# Fitting a minibinder to SH3 domain-binding glutamic acid-rich-like protein

This site on SH3 domain-binding glutamic acid-rich-like protein offered little hydrophobic surface. A few nonpolar side chains lay among serines, amides, basic residues and exposed loop backbone, so a binder had to compete with water for much of its footprint.

Target sequence: MTVTLFYASVSGNQEVKKQQQRIMMVLDGCNIPYNLVDICQSNEDKELMRKLVGDSKALPPQICNGNDYCGDFKAFENAVEMETLKQFLKLQ

Starting minibinder, 65 residues: MLTKEQKEALKEVKKGAEIVAKNGREDLEKFFIDNFEADYENGKVSRDDLLYYFDVFKKRVDELR

The binder met the site with its first two helices and the loop between them. Each trial made replacements in the incumbent, the best binder design up to that point. All structures and outcomes here were predicted computationally, so they are plausible but untested by experiment.

## Trial 1: K to W at position 15, D to Q at position 27

The predicted affinity conferred by these replacements trailed that of the incumbent. In the binder's first helix, K15 had hydrogen-bonded to the backbone of target S9 and lain against target V10, while the binder's loop residue D27 only grazed target N43. The variant had no reliable pose. A rigid indole may have been unable to follow lysine's path to the backbone, though neither replacement was tried alone.

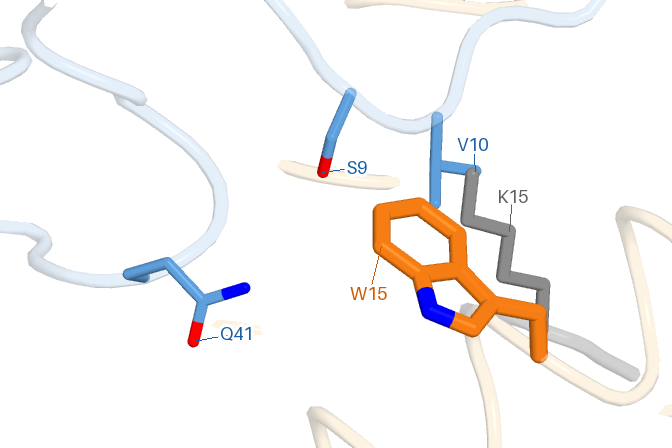
K to W at position 15, overlaid on the earlier pose, with the old side chain gray, the new one orange, and target S9, V10 and Q41 blue. These views use one predicted model apiece and draw its polar contacts as dashes; the discussion ignores those that don't recur across predictions.

## Trial 2: E to T at position 12

The threonine variant bound the target worse, probably. Binder E12, in the first helix, had formed a salt bridge with target K17 and a hydrogen bond to the backbone of target S11. The variant could not be placed with confidence, but a short, neutral threonine would be expected to forfeit both reach and charge pairing.

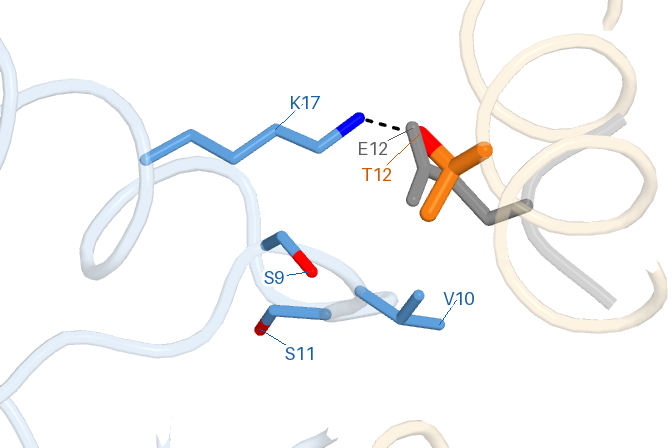
E to T at position 12, beside target S9, V10, S11 and K17.

## Trial 3: E to G at position 37

The short version for this glycine: likely better binding. Neither residue at this second-helix position made a persistent contact with the target, so the contacts did not explain the gain. The variant became the incumbent.

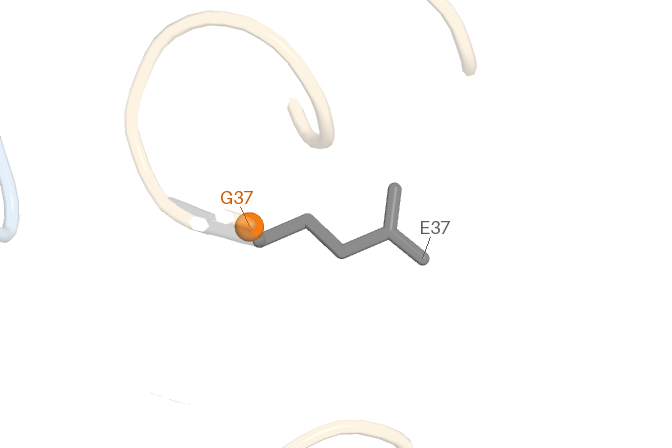
E to G at position 37, with no target residue near enough to draw.

## Trial 4: I to S at position 19, D to E at position 34

The modelled affinity of this pair fell far below the incumbent's. Binder I19, in the first helix, had covered target V10, C40 and Q41. Binder D34, in the second, had bridged target K46 and R50 while resting against L59. No dependable pose emerged. Serine presumably gave up nonpolar packing, and glutamate may have carried the same charge too far out; either could have accounted for the loss.

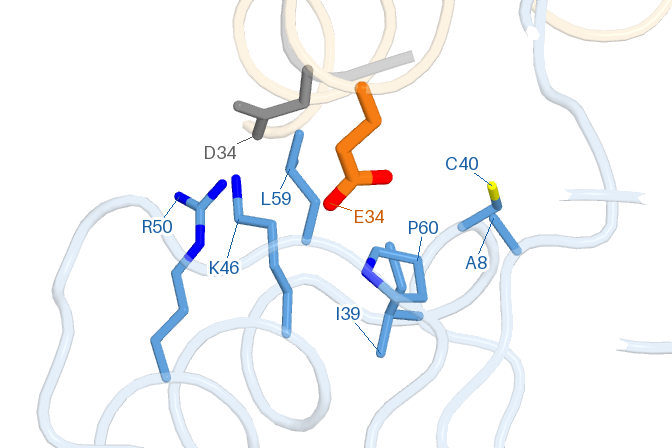
D to E at position 34, overlaid on the earlier pose, with target residues including K46, R50 and L59.

## Trial 5: F to S at position 36

The serine variant probably bound far worse. From the second helix, binder F36 had packed against target V10 and G12, where the absence of a glycine side chain lets a ring approach the backbone. The new pose was uncertain, but a small hydroxyl seemed a poor substitute for that broad nonpolar face.

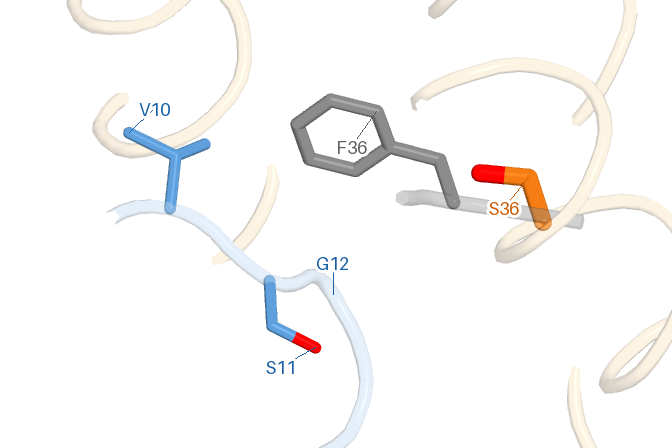
F to S at position 36, overlaid on the earlier pose, beside target V10, S11 and G12.

## Trial 6: E to D at position 12

In short, aspartate here likely weakened binding. Binder E12 still paired with target K17 in the incumbent, whereas the variant found no convincing placement. Since aspartate kept the charge and, like threonine, fell behind, I inferred that length mattered.

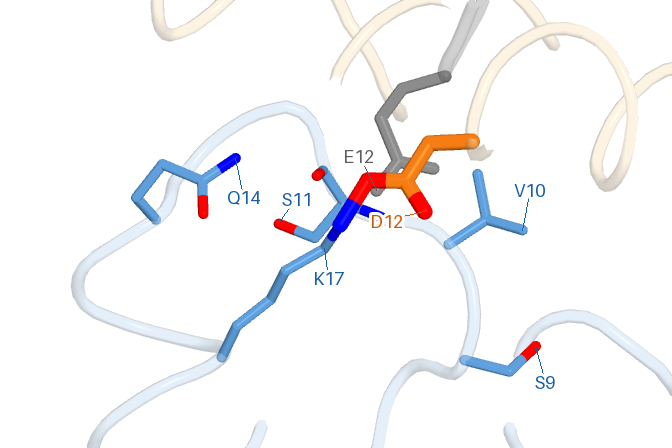
E to D at position 12, with target residues including S11 and K17.

## Trial 7: F to Y at position 31, D to L at position 34

The computed affinity of this variant lagged far behind the incumbent's. In the second helix, binder F31 had rested on target C40, and binder D34 had paired with target K46 and R50. Leucine could not form those salt bridges, and tyrosine may have pushed a hydroxyl into a nonpolar contact. The pose was unresolved, and the two effects could not be separated.

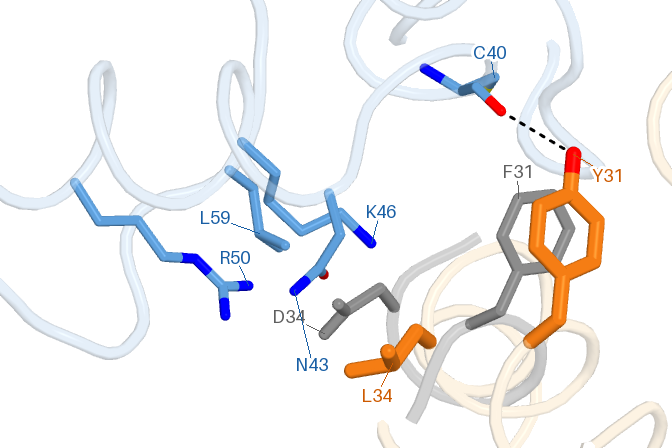
F to Y at position 31 and D to L at position 34, near target C40, K46, R50 and L59.

## Trial 8: N to Q at position 42

The glutamine variant bound about equally well, probably. Binder N42, in the second helix, had no regular partner, and the longer glutamine just brushed target N13. That was apparently too little to matter, and the incumbent stayed.

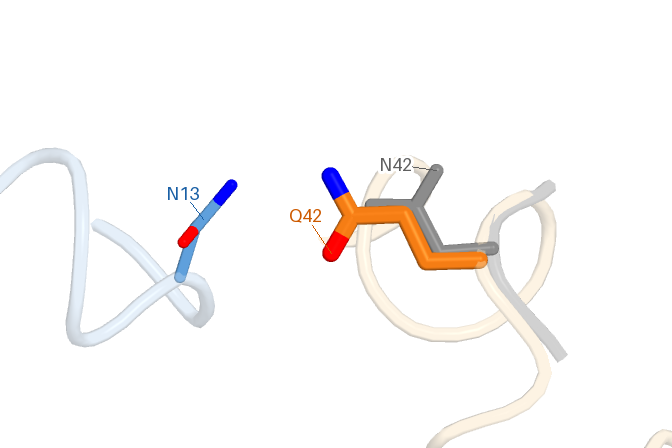
N to Q at position 42, beside target N13.

## Trial 9: K to T at position 15, N to Y at position 35

The short version for this pair: likely much worse binding, with no trustworthy pose. Threonine was probably too short to reach the backbone of target S9 as binder K15 had. Binder N35, in the second helix, had shared a backbone-to-backbone hydrogen bond with target G12. Tyrosine could in principle keep that bond, but its bulk may have held the chains apart. Neither explanation was tested separately.

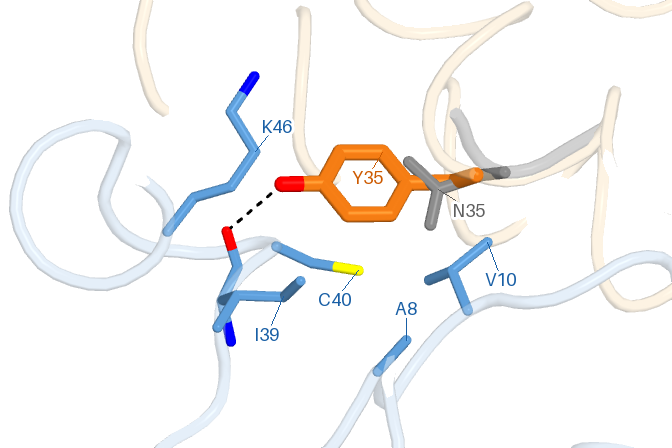
N to Y at position 35, among target A8, V10, I39, C40 and K46.

## Trial 10: A to L at position 38

The predicted affinity conferred by leucine roughly equalled that of the incumbent. Binder A38, in the second helix, had skimmed target N13, and leucine packed against it more fully. Covering a polar amide may have been worth little, and the replacement was not kept at this step.

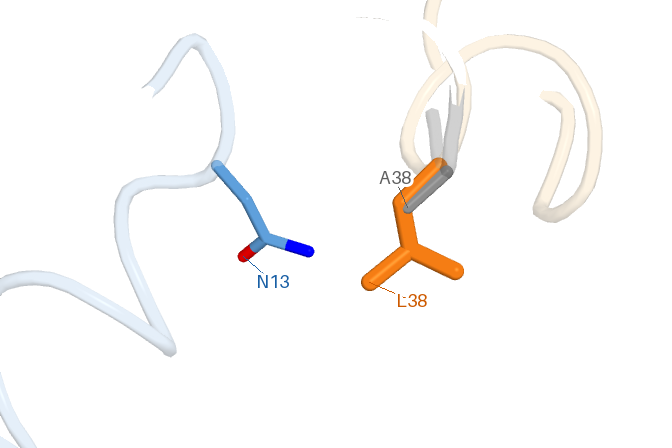
A to L at position 38, beside target N13.

## Trial 11: G to N at position 16

The asparagine variant bound far worse, according to the prediction. Binder G16, in the first helix, had made only glancing contact with target V10. Although the variant's pose was unclear, I suspected crowding: a glycine can matter for the room it leaves.

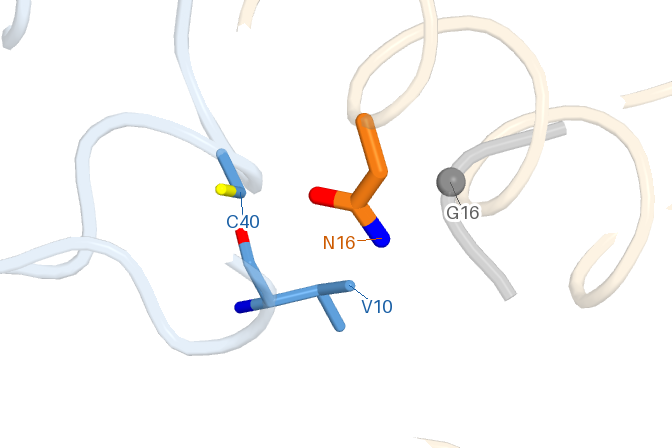
G to N at position 16, beside target V10 and C40.

## Trial 12: K to D at position 30

In brief, this charge reversal likely gave far better binding. Binder K30, in the second helix, had begun the run paired with target E47 but close to the like-charged K46, and it held no stable contact in the incumbent. Aspartate touched target K46 only lightly, so the benefit plausibly came from turning repulsion into attraction. Elsewhere, binder E12 gained packing against target V10 and S11, as did binder N23 against target Q41. This variant became the incumbent.

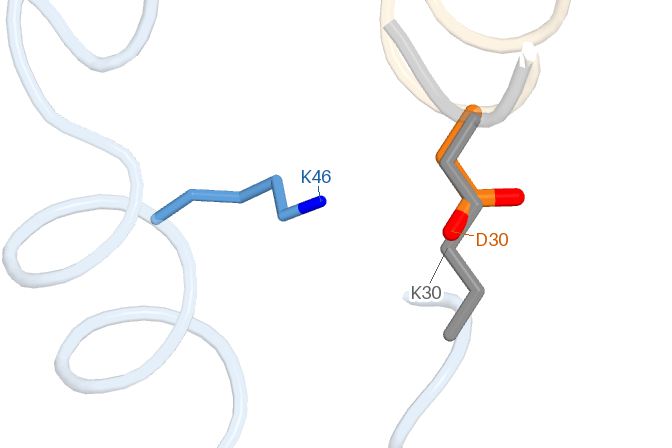
K to D at position 30, beside target K46.

## Trial 13: A to L at position 38, N to Q at position 42

The expected affinity conferred by the pair exceeded that of the incumbent. Binder L38 lay against target N13, as the alanine by then also had, and binder Q42 made a hydrogen bond to it that asparagine had not. Binder D39 also gained packing and a hydrogen bond there. Each replacement had been neutral alone, so they may have cooperated around the amide, although binder D30 had arrived in between and might have contributed. Both were carried forward.

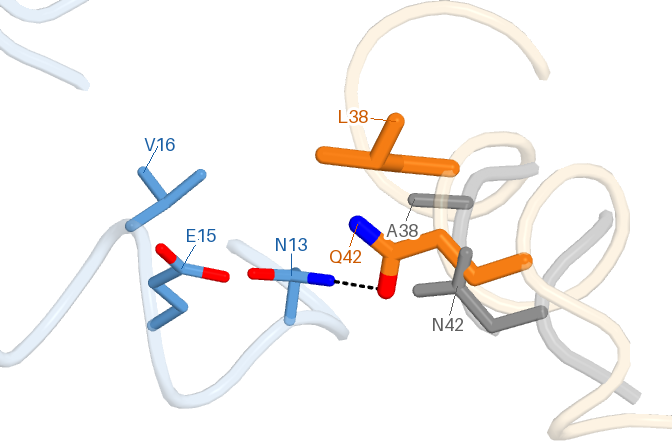
A to L at position 38 and N to Q at position 42, near target N13, E15 and V16.

## Trial 14: I to L at position 19, D to W at position 27

This variant probably bound much worse. Binder I19 had contacted target C40 and Q41; leucine lay against target V10 and C40 instead, and binder N23 also lost its packing with target Q41. In the loop, binder D27 had by then formed a salt bridge with target K46, whereas tryptophan found no lasting partner. Either disruption could have been responsible.

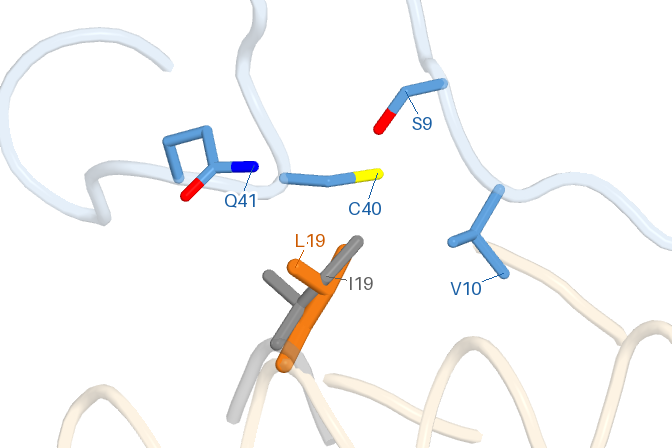
I to L at position 19, beside target S9, V10, C40 and Q41.

## Trial 15: E to D at position 26

The short version for this aspartate: likely no change. Neither acid engaged the target consistently from this loop position, and the charge was conserved. The incumbent stood.

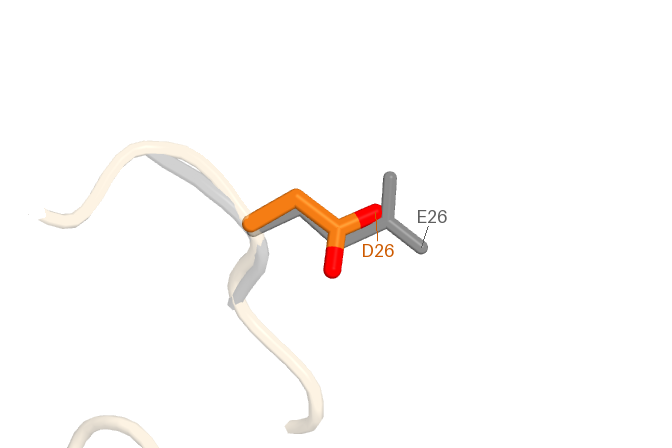
E to D at position 26, with no target residue within drawing range.

## Trial 16: V to I at position 45

The modelled affinity with isoleucine about matched the incumbent's. Neither side chain at this loop position held on to the target, so the extra carbon presumably added nothing to the interface. Valine was retained.

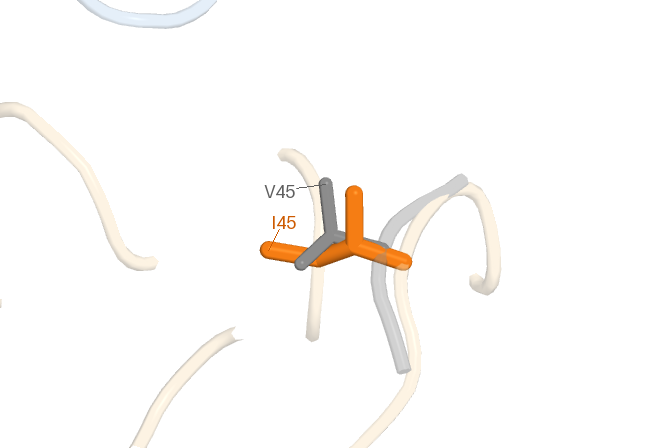
V to I at position 45, with no target residue close enough to show.

## The final design and what the target wanted

The best design came from trial 13 and was predicted to bind far better than the start, with a confidently modelled interface. It carried E to G at position 37, K to D at position 30, A to L at position 38 and N to Q at position 42.

Final sequence: MLTKEQKEALKEVKKGAEIVAKNGREDLEDFFIDNFGLDYEQGKVSRDDLLYYFDVFKKRVDELR

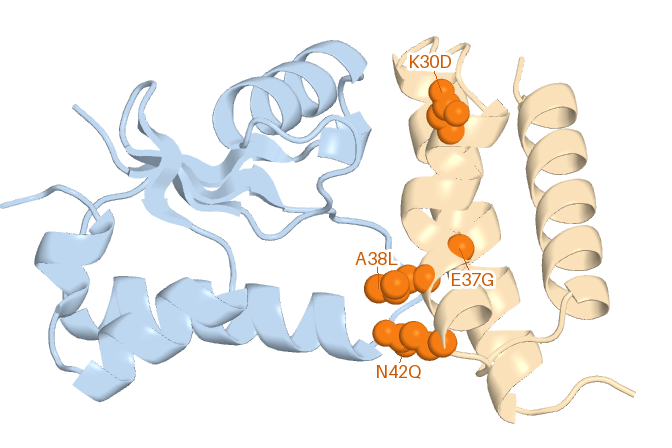
The final complex, with the target pale blue, the binder pale orange and the side chains that differ from the start as orange spheres.

The predictions favored a nonpolar centre, with binder I19, F31 and F36 covering target V10, G12, C40 and Q41, and a glycine leaving room at binder position 16. Around it, the best model kept binder K15, R25 and N35 bonded to target backbone, and binder N23 bonded to target Q41. The target's basic residues were best met by acids: a full-length glutamate at binder position 12 for target K17, and aspartates at binder positions 27, 30 and 34 for the target's K46 and R50 patch. Binder L38, D39 and Q42 together supplied packing and hydrogen bonds to target N13.

The clearest things to avoid, on these predictions, were a shorter side chain at binder position 12, added bulk at 16, a positive charge at 30 and a small polar residue at 36. Replacements at 15, 19, 27, 31, 34 and 35 were also disfavored, but were tried only in pairs, which left their individual requirements less certain.